Designing an antibody against a Desulforhabdus cation transporter

An aspartate at the end of a helix stands out in this site, with more acidic residues to one side and a hydrophobic patch to the other. It belongs to the target, a cation transporter from Desulforhabdus, or possibly one domain of it. The binder is an antibody Fv. All structures and binding effects here are model predictions, and experiments might show something different.

Target sequence: MGSSTSTIIDDLMCLAPHTEIAHHIPGRVRIKVLPSGYEMALDMDTDELIRCIPGITRIKVNPASRSLVIEYDQERLPYELWEKLRYLKGKPELEMEIRSRLQNVCA

Starting binder: VH: QVQLKQSGPGLVAPSQSLSITCTVSGFSLTSYNVSWVRQPPGKGLEWLGVISRRGTTHYNSALKSRLTISKDNSKSQVFLKMNSLQSEDTARYYCASGYSRMKGMDYWGQGTSVTVSA VL: DVLMTQSPLSLPVSLGDQASISCRSSQSLLSWLLINLLEWYLQKPGQSPKLLIYKASSLASGVPNRFSGSGSGTDFTLKISRVEAEDLGVYYCFQSQETPFTFGGGTKLEIK

Folding the sequences together gives this model.
């Protein structure tokens, strides 16, 4: 049976290829939403992300650059996990790995 | 064919609870948001709340303490419950669905007429 | 809460006239991804509301192109280029930018 957590992870994995990491230091990542992802991104609330994904502690929208700044707990969401998003396009095994790790974090 | 069919009581005594079920077909509740909207006789539309395809709820500020929206994805049912009804809650209650909040509420139920009488 | 103000409250027309309905919001409905989260609905007597326009200017499926929506931010307009009898009823604007989502008070389009 699908949970709200399972649905949010599906949505995030669908959105991820339509984003780029613009800047990333441990604990803080800025993610730019590409035009192909605008509708998908607007369908999600930042409250849903913080509530449903343990480890996300704060999200700030930056309208001028069409980006999100996400602060996160590195023990739950390691720096390297975020960096894998850069290479997600064309790599279904990477998509499965990221999905599995998010499912474990949310368990 | 997309359909939203509503059931529930039409006449409710004051202080009692209202329960309406919206049964959907032609789409999955994991793909569509469902909103509830009411309309008192001779008046305009009032948004009551929404349950997102992800299960997150948001409510009308004035009604939040009395209102619960929930769903059962496997049964394709969305539920509206409102407690402590008063005469001002007399209205036609609609469920409505949309693919995302950007696409609007393009499918509506037939509405359930609820009368709260003393 | 975002206040949605419609004008006029009543708009009497003759069939074939152009009609224009205004909606003003107390806060901008332009999202951070530059999409206006403003919708228009028509409710005919005895019927459920029907979506006409979403994202301020996109026509919903099956809606004739004599309907058009325009505006951005806080000021929005619905136009009907040539009113037909089936267009009569009450028009509502609706914002989905910020919860709680809110309707305007309605504009009744009726025959002179």
């Amino acid at each position: 049976m699908g949970s709200s957590t399972s649905t949010i992870i599906d949505d995030l994995m669908c959105l991820a290829p339509h984003t780029e990491i613009a800047h990333h230091i441990p604990g803080r990542v800025r993610i730019k939403v590409l035009p192909s992802g605008y509708e998908m991104a607007l369908d999600m609330d930042t409250d849903e992300l913080i509530r449903c994904i343990p480890g996300i502690t704060r999200i700030k929208v930056n309208p001028a650059s069409r980006s999100l700044v996400i602060e996160y707990d590195q023990e739950r969401l390691p720096y390297e996990l975020w960096e894998k998003l850069r290479y997600l396009k064309g790599k279904p095994e990477l998509e499965m790995e990221i999905r599995s790790r998010l499912q474990n974090v949310c368990a | 064919q997309v359909q939203l069919k509503q059931s529930g009581p039409g006449l409710v005594a004051p202080s009692q609870s209202l329960s309406i079920t919206c049964t959907v077909s032609g789409f999955s509740l994991t793909s569509y948001n469902v909103s509830w909207v009411r309309q008192p006789p001779g008046k305009g539309l009032e948004w009551l709340g929404v349950i997102s395809r992800r299960g997150t709820t948001h409510y009308n500020s004035a009604l939040k303490s009395r209102l619960t929206i929930s769903k059962d994805n496997s049964k394709s049912q969305v539920f509206l419950k409102m407690n402590s009804l008063q005469s001002e809650d007399t209205a036609r209650y609609y469920c409505a669905s949309g693919y995302s909040r950007m696409k609007g509420m393009d499918y509506w139920g037939q509405g359930t007429s609820v009368t709260v009488s003393a | 809460d975002v206040l949605m103000t419609q004008s006029p409250l009543s708009l009497p027309v003759s069939l074939g006239d152009q009609a224009s309905i205004s909606c003003r919001s107390s806060q901008s409905l332009l999202s951070w991804l530059l999409i206006n989260l403003l919708e228009w609905y028509l409710q005919k007597p005895g019927q459920s509301p029907k979506l006409l326009i979403y994202k301020a200017s996109s026509l919903a499926s099956g809606v004739p192109n004599r309907f058009s929506g325009s505006g951005s931010g806080t000021d929005f307009t619905l136009k009907i280029s040539r009113v037909e009898a089936e267009d009569l009823g009450v028009y509502y604007c609706f914002q989905s930018q910020e919860t709680p989502f809110t309707f305007g008070g309605g504009t009744k389009l009726e025959i002179k």

Numbering runs sequentially along each chain. Binder residues are marked heavy-chain or light-chain, and unmarked residues are the target's. Each variant is made from, and compared with, the parent sequence, meaning the best design so far.

Does binding get worse or better with heavy-chain Arg54→Phe?

Prediction: Much worse, most likely. In the parent, this CDR-H2 arginine forms salt bridges with Asp11, Asp43 and Glu48, bonds to the Asp43 backbone and lies against Thr7, Ile8 and Met44. The variant has no reliable binding pose. Phenylalanine probably cannot satisfy such a polar pocket.

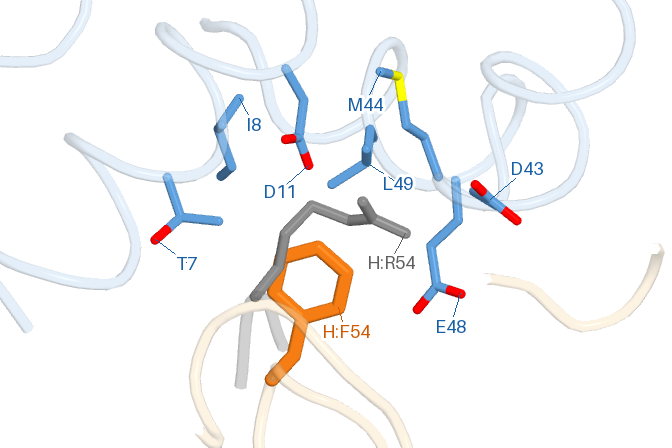
Heavy-chain Arg54→Phe near Asp11, Asp43 and Glu48, with the old side chain gray, the new one orange and target residues blue. Dashes in these pictures mark polar contacts in a single prediction; some don't hold up in repeat predictions, and the text doesn't count them.

What's the verdict on heavy-chain Ser100→Asn/Lys103→Arg with light-chain Leu33→Asn?

Prediction: Very unfavourable, with far weaker binding. The CDR-H3 serine rests on Asp43 and the lysine only grazes Glu39, while the CDR-L1 leucine nestles among Val33, Tyr38, Leu42 and Arg66. The variant finds no convincing placement. A polar amide in that greasy patch is a plausible cause, though the three edits cannot be separated.

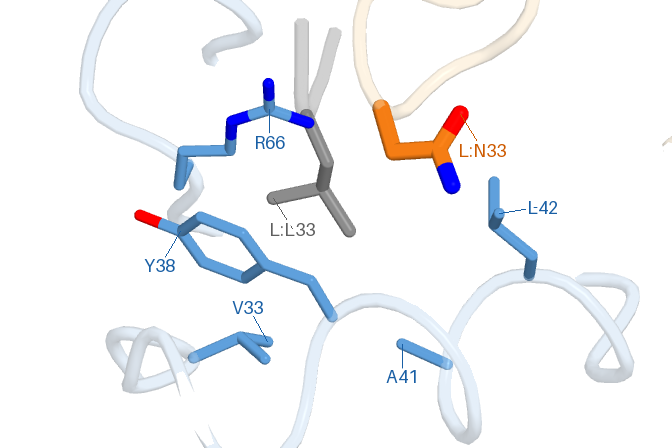
Light-chain Leu33→Asn among Val33, Tyr38, Ala41, Leu42 and Arg66.

Is the heavy-chain Arg53→Tyr variant a better binder than the parent sequence?

Prediction: No, it's a much poorer binder. This CDR-H2 arginine pairs with Asp11 and Asp43, and with tyrosine in its place the complex cannot be modelled with confidence. The positive charge appears to matter here.

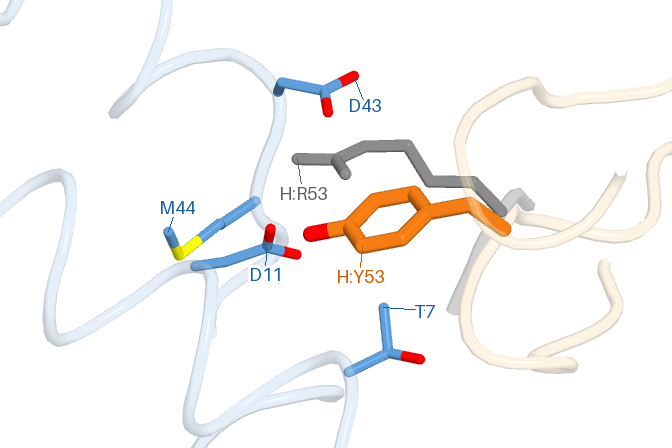
Heavy-chain Arg53→Tyr, overlaid on the parent's pose near Asp11 and Asp43.

Does heavy-chain Ser52→Arg/Arg54→Tyr/His58→Tyr strengthen the hold on the target?

Prediction: Yes, it strengthens binding. Heavy-chain Arg52 replaces a hydrogen bond to Glu48 with a salt bridge and also reaches the Asp43 backbone. Heavy-chain Tyr54 gives up the arginine's salt bridges but packs against Thr7, Ile8, Asp11, Met44 and Glu48, hydrogen-bonds to Asp11, and bonds through its backbone to Ser4 and Arg51. Heavy-chain Tyr58 keeps the histidine's bond to Asp45.

In effect the loop's charge moves over while a polar ring fills the pocket, although no single edit can claim the gain. This variant becomes the parent sequence.

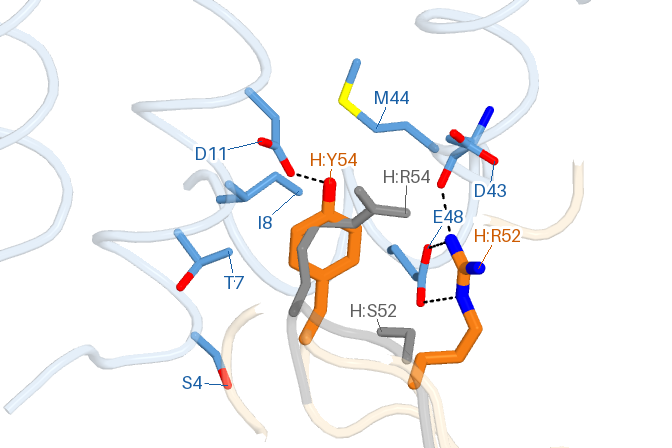
Heavy-chain Ser52→Arg/Arg54→Tyr beside Thr7, Ile8, Asp11, Asp43, Met44 and Glu48.

True or false: heavy-chain Arg52→Tyr/Tyr54→Trp with light-chain Lys55→Asn would boost affinity.

Prediction: False; affinity drops sharply. No dependable pose emerges. The edits remove the heavy-chain salt bridge to Glu48 and the CDR-L2 salt bridge to Glu39, and put a larger ring beside Asp11. Lost charge, crowding or both could be responsible.

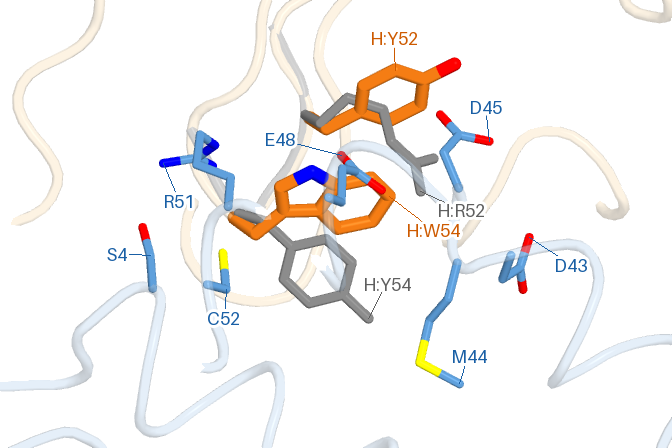
Heavy-chain Arg52→Tyr/Tyr54→Trp, overlaid on the parent's pose near Asp43, Met44, Glu48 and Arg51.

Rate heavy-chain Thr30→Glu/Ser100→Asp with light-chain Ser31→Gly/Leu33→Trp: helps, hurts, or neutral?

Prediction: Hurts. Heavy-chain Asp100 puts a negative charge beside Asp43, where serine makes a hydrogen bond, and light-chain Gly31 loses the serine's contact with Leu42. Light-chain Trp33 touches the same residues as leucine, but neighbouring light-chain Trp32 comes away from Arg66, Ser67 and Leu68. Heavy-chain position 30 stays peripheral. Repulsion and disturbed packing may both contribute.

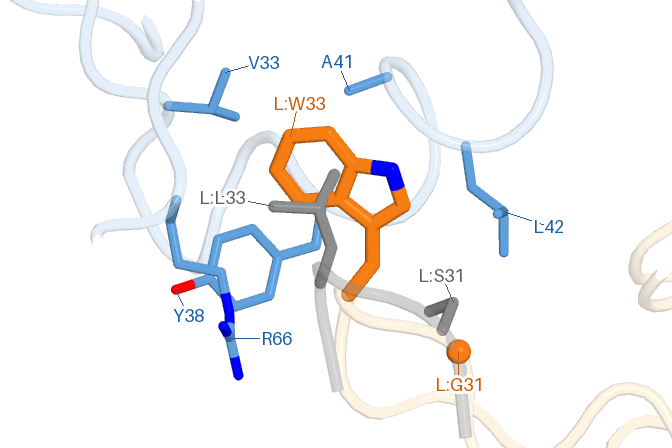
Light-chain Ser31→Gly/Leu33→Trp beside Val33, Tyr38, Leu42 and Arg66.

Is binding worse or better with heavy-chain Arg52→Lys/Arg53→Trp/Arg101→Met and light-chain Leu33→Tyr?

Prediction: Far worse, most likely. The three arginines form salt bridges with Glu48, Asp11 and Asp45 respectively, and only the first is replaced by another cation. The leucine in the hydrophobic patch also gives way to a ring. With no trustworthy pose to inspect, lost charge pairing is only one reasonable explanation.

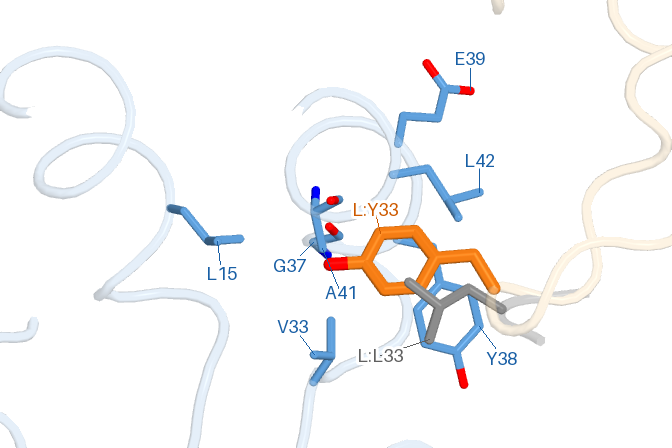
Light-chain Leu33→Tyr, overlaid on the parent's pose near Val33, Tyr38, Ala41 and Leu42.

What's the verdict on heavy-chain Arg53→Glu?

Prediction: Strongly unfavourable, with much weaker binding. The salt bridge to Asp11 is traded for a charge that should repel it, and the model cannot settle on a pose. Together with the tyrosine result, this suggests that the position needs a cation.

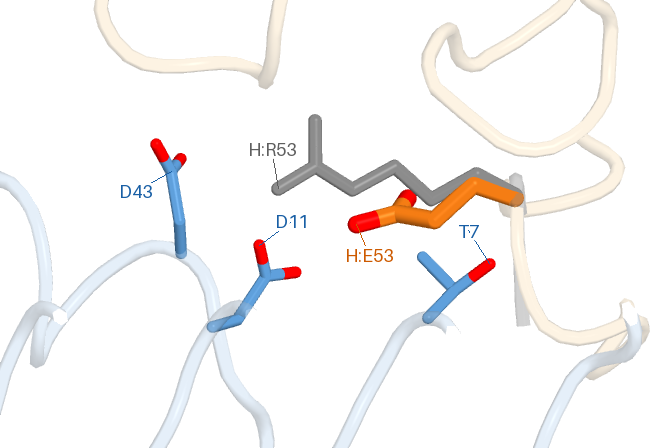
Heavy-chain Arg53→Glu, overlaid on the parent's pose near Thr7, Asp11 and Asp43.

Does heavy-chain Arg101→Lys make a better binder than the parent sequence?

Prediction: Yes, it's the better binder. Like arginine, this CDR-H3 lysine forms a salt bridge with Asp45, hydrogen-bonds to the Leu42 backbone and uses its own backbone to bond with Asp43. The unchanged contacts do not explain the gain. The lysine is carried forward into the parent sequence.

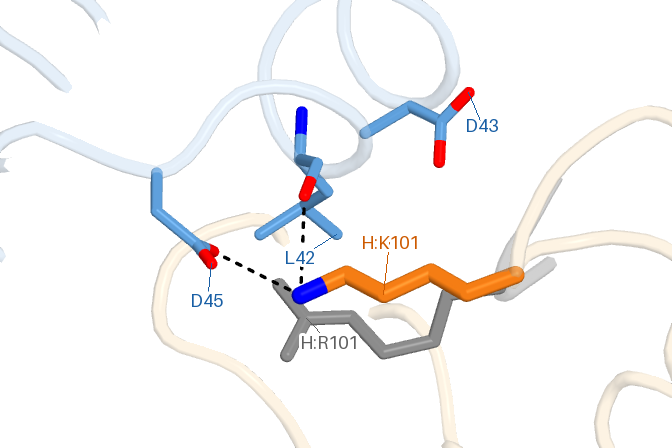
Heavy-chain Arg101→Lys beside Leu42, Asp43 and Asp45.

Does heavy-chain Leu29→Arg/Thr56→Ser with light-chain Ser96→Gly/Thr99→Tyr tighten the binder's grip?

Prediction: Yes, binding gets stronger. In CDR-L3, light-chain Tyr99 reaches Asp45 with a hydrogen bond that the shorter threonine does not make, while heavy-chain Tyr58 lets go of that aspartate. Heavy-chain Ser56 preserves the bonds to Glu48 and Arg51, and heavy-chain Met102 gains contact with Asp43. The other two edited positions stay clear of the target.

The new tyrosine may account for the gain, but it is not tested alone. All four edits join the parent sequence.

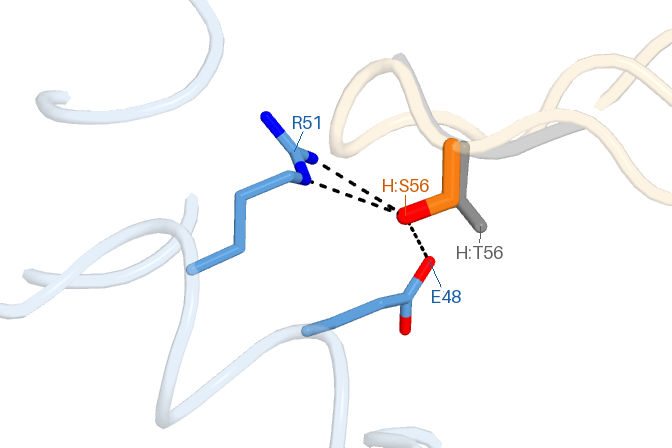
Heavy-chain Thr56→Ser beside Glu48 and Arg51.

True or false: heavy-chain Ser31→Asp/Tyr54→Arg/Tyr58→Leu would raise affinity.

Prediction: False; affinity falls steeply. Heavy-chain Arg54 forms salt bridges with Asp11 and Glu48 but lacks the tyrosine's packing on Met44 and its backbone bonds to Ser4 and Arg51. Heavy-chain Asp31 loses a hydrogen bond to Thr7, and heavy-chain Leu58 loses the one that tyrosine now makes to Asp47. Heavy-chain Ser56 also leaves Glu48. Added salt bridges apparently cannot make up for this wider unravelling.

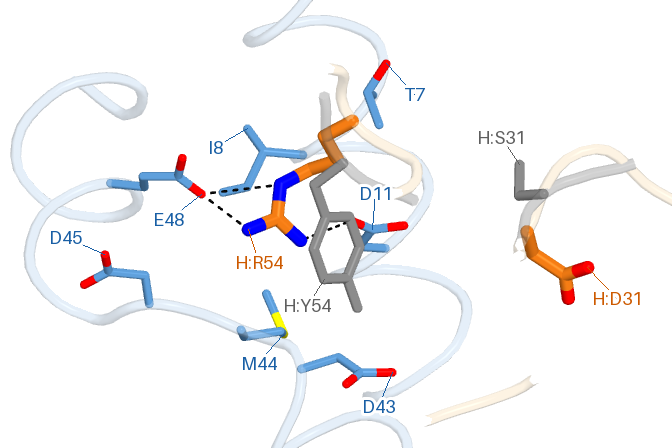
Heavy-chain Ser31→Asp/Tyr54→Arg near Thr7, Asp11 and Glu48, with the parent overlaid on the variant's pose.

Rate heavy-chain Arg52→His: helps, hurts, or neutral?

Prediction: Hurts. In the current parent, this arginine pairs with Asp43, Asp45 and Glu48. Histidine hydrogen-bonds to Asp45 and still touches Glu48, but forms no salt bridge, and heavy-chain Tyr58 loses Asp47. A shorter, mostly neutral side chain seems unable to tie the acidic cluster together.

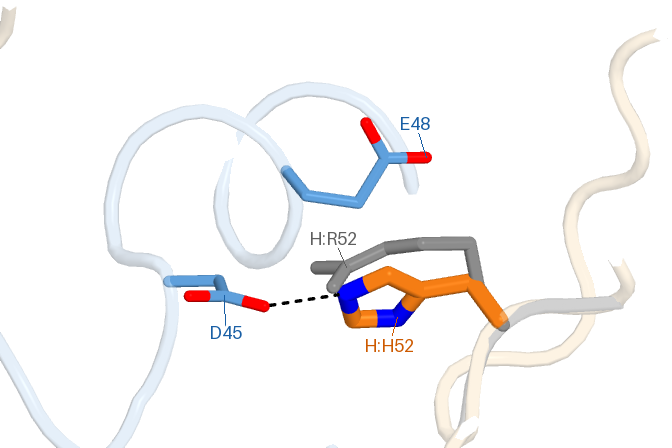
Heavy-chain Arg52→His near Asp45 and Glu48, with the parent overlaid on the variant's pose.

Does binding get worse or better with heavy-chain Arg52→Lys?

Prediction: Worse, most likely. Lysine keeps the salt bridges to Asp45 and Glu48 but loses both the side chain and the backbone of Asp43, although heavy-chain Arg53 picks up that charge. Some packing on Ala41, Leu42 and Asp43 goes too. Arginine's broad guanidinium group probably spans these partners better than a single amine can.

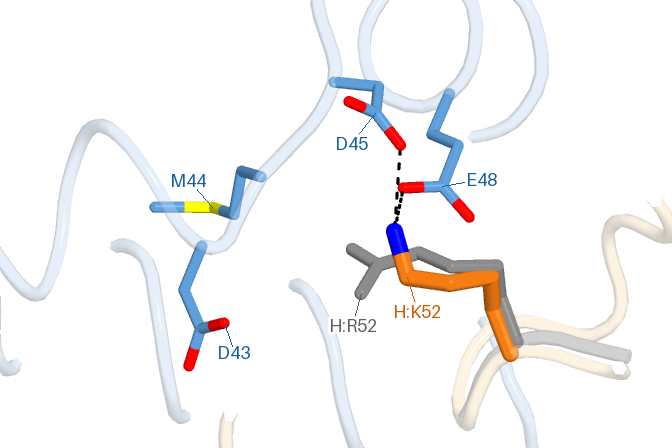
Heavy-chain Arg52→Lys beside Asp43, Asp45 and Glu48.

What's the verdict on light-chain Leu33→Tyr?

Prediction: Unfavourable, with weaker binding. Tyrosine meets the same residues as leucine, but light-chain Trp32 loses its packing on Arg66, Ser67 and Leu68, gaining only a backbone bond to Arg66. The same packing disappears in the earlier variant with tryptophan here, suggesting that a bulky ring displaces its neighbour.

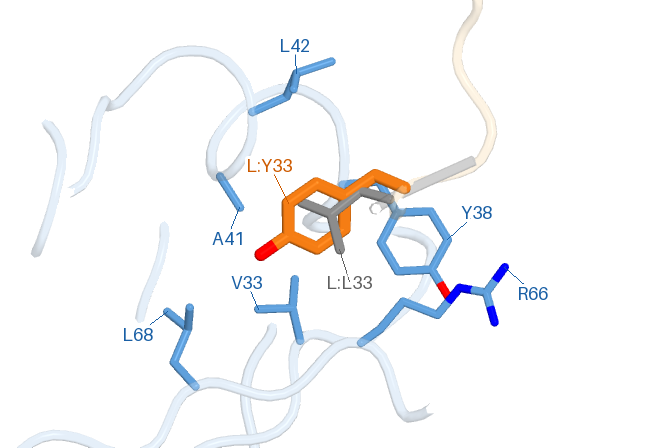
Light-chain Leu33→Tyr among Val33, Tyr38, Leu42, Arg66 and Leu68.

Is the variant with heavy-chain Tyr54→Phe/Tyr58→Arg and light-chain Tyr99→Phe a better binder than its parent?

Prediction: No, it's a far poorer binder. The tyrosines' hydrogen bonds to Asp11, Asp47 and Asp45 all vanish. Heavy-chain Phe54 lies against Cys14 and Met40 instead of its usual pocket, heavy-chain Arg58 merely brushes Thr7, and light-chain Phe99 has no lasting contact. The hydroxyls may together help hold the binder in register.

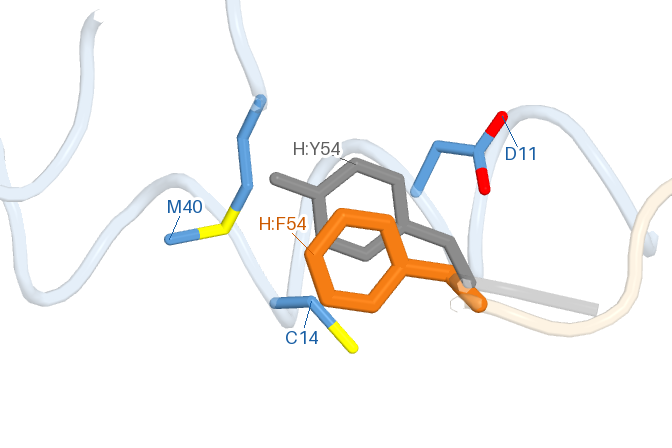
Heavy-chain Tyr54→Phe near Asp11, Cys14 and Met40, with the parent overlaid on the variant's pose.

Does light-chain Leu34→Ala strengthen the hold on the target?

Prediction: No, binding stays roughly where it is. Leucine rests against Arg66, which alanine hardly reaches, so this contact seems to contribute little. The parent sequence keeps its leucine.

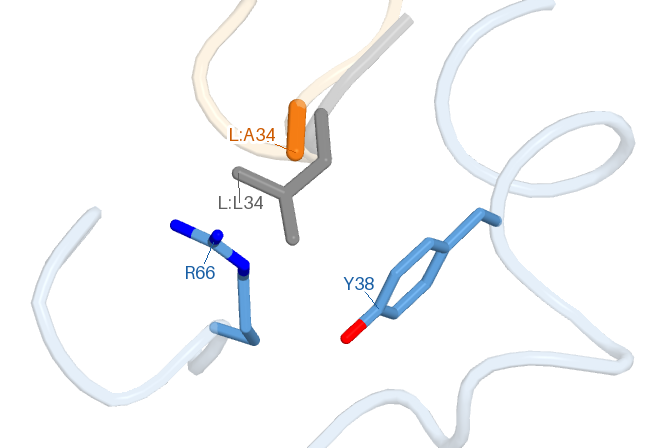
Light-chain Leu34→Ala near Tyr38 and Arg66.

True or false: heavy-chain Tyr54→Leu with light-chain Ser31→Gly/Tyr99→Asp would boost affinity.

Prediction: False; affinity goes down a long way. Heavy-chain Leu54 retains some packing but loses Asp11 and Met44, and heavy-chain Arg52 loses its salt bridge to Glu48. Light-chain Gly31 no longer touches Leu42, while light-chain Asp99 loses the bond to Asp45, which it would tend to repel. The damage may be shared among the edits.

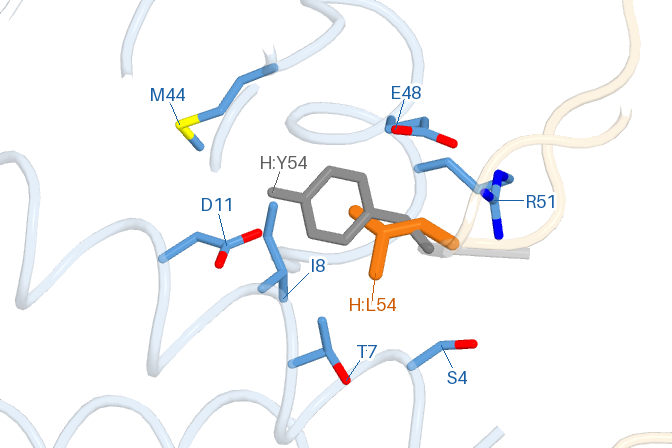
Heavy-chain Tyr54→Leu beside Thr7, Ile8, Asp11, Met44 and Glu48.

Rate heavy-chain Tyr54→His: helps, hurts, or neutral?

Prediction: Hurts. Histidine still hydrogen-bonds to Asp11, but loses the packing on Asp11 and Met44 and the backbone bond to Arg51. Heavy-chain Arg52 also loses its salt bridge to Glu48. The hydrogen bond alone seems insufficient, with tyrosine's larger ring filling the pocket better.

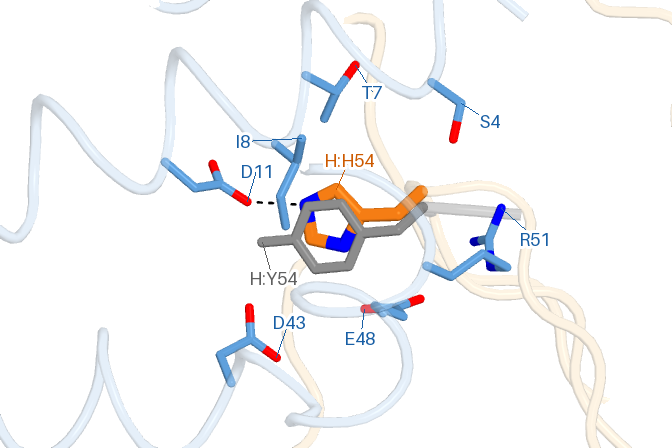
Heavy-chain Tyr54→His beside Thr7, Ile8, Asp11, Glu48 and Arg51.

The best design overall carries heavy-chain Leu29→Arg/Ser52→Arg/Arg54→Tyr/Thr56→Ser/His58→Tyr/Arg101→Lys and light-chain Ser96→Gly/Thr99→Tyr. It is predicted to bind far better than the starting binder, with a confidently modelled interface.

Final binder: VH: QVQLKQSGPGLVAPSQSLSITCTVSGFSRTSYNVSWVRQPPGKGLEWLGVIRRYGSTYYNSALKSRLTISKDNSKSQVFLKMNSLQSEDTARYYCASGYSKMKGMDYWGQGTSVTVSA VL: DVLMTQSPLSLPVSLGDQASISCRSSQSLLSWLLINLLEWYLQKPGQSPKLLIYKASSLASGVPNRFSGSGSGTDFTLKISRVEAEDLGVYYCFQGQEYPFTFGGGTKLEIK

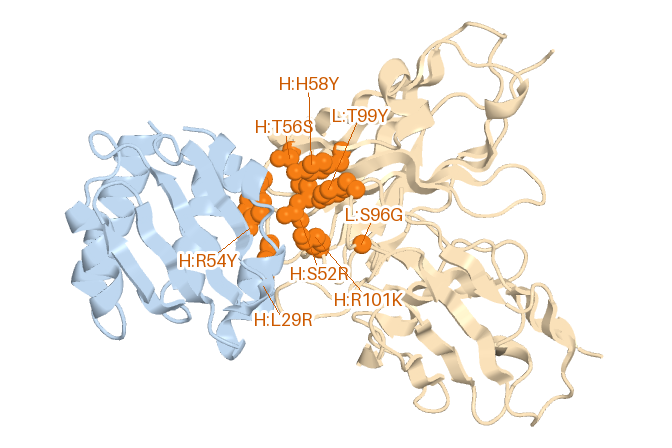
The whole final complex, with the target pale blue, the binder pale orange and side chains that differ from the start as orange spheres.

So what does this target want from a binder? On its acidic face, the predictions favor well-placed cations: heavy-chain Arg52 spanning Asp43, Asp45 and Glu48, heavy-chain Arg53 at Asp11, and heavy-chain Lys101 at Asp45. Arginine and lysine are not interchangeable, and the preference depends on the position. Heavy-chain Tyr54 supplies both a ring for the pocket by Ile8 and Met44 and a hydrogen bond to Asp11. Heavy-chain Ser56 and Tyr58 and light-chain Tyr99 add polar contacts, though their individual worth is untested.

On the hydrophobic side, the predictions favor a compact aliphatic residue, light-chain Leu33, against Val33, Tyr38 and Leu42, leaving light-chain Trp32 room to lie along Arg66, Ser67 and Leu68. Light-chain position 34 tolerates trimming. They argue against bulky rings at light-chain position 33, removing the charge at heavy-chain positions 52 or 53, shrinking heavy-chain Tyr54, and placing acidic side chains beside the target's own.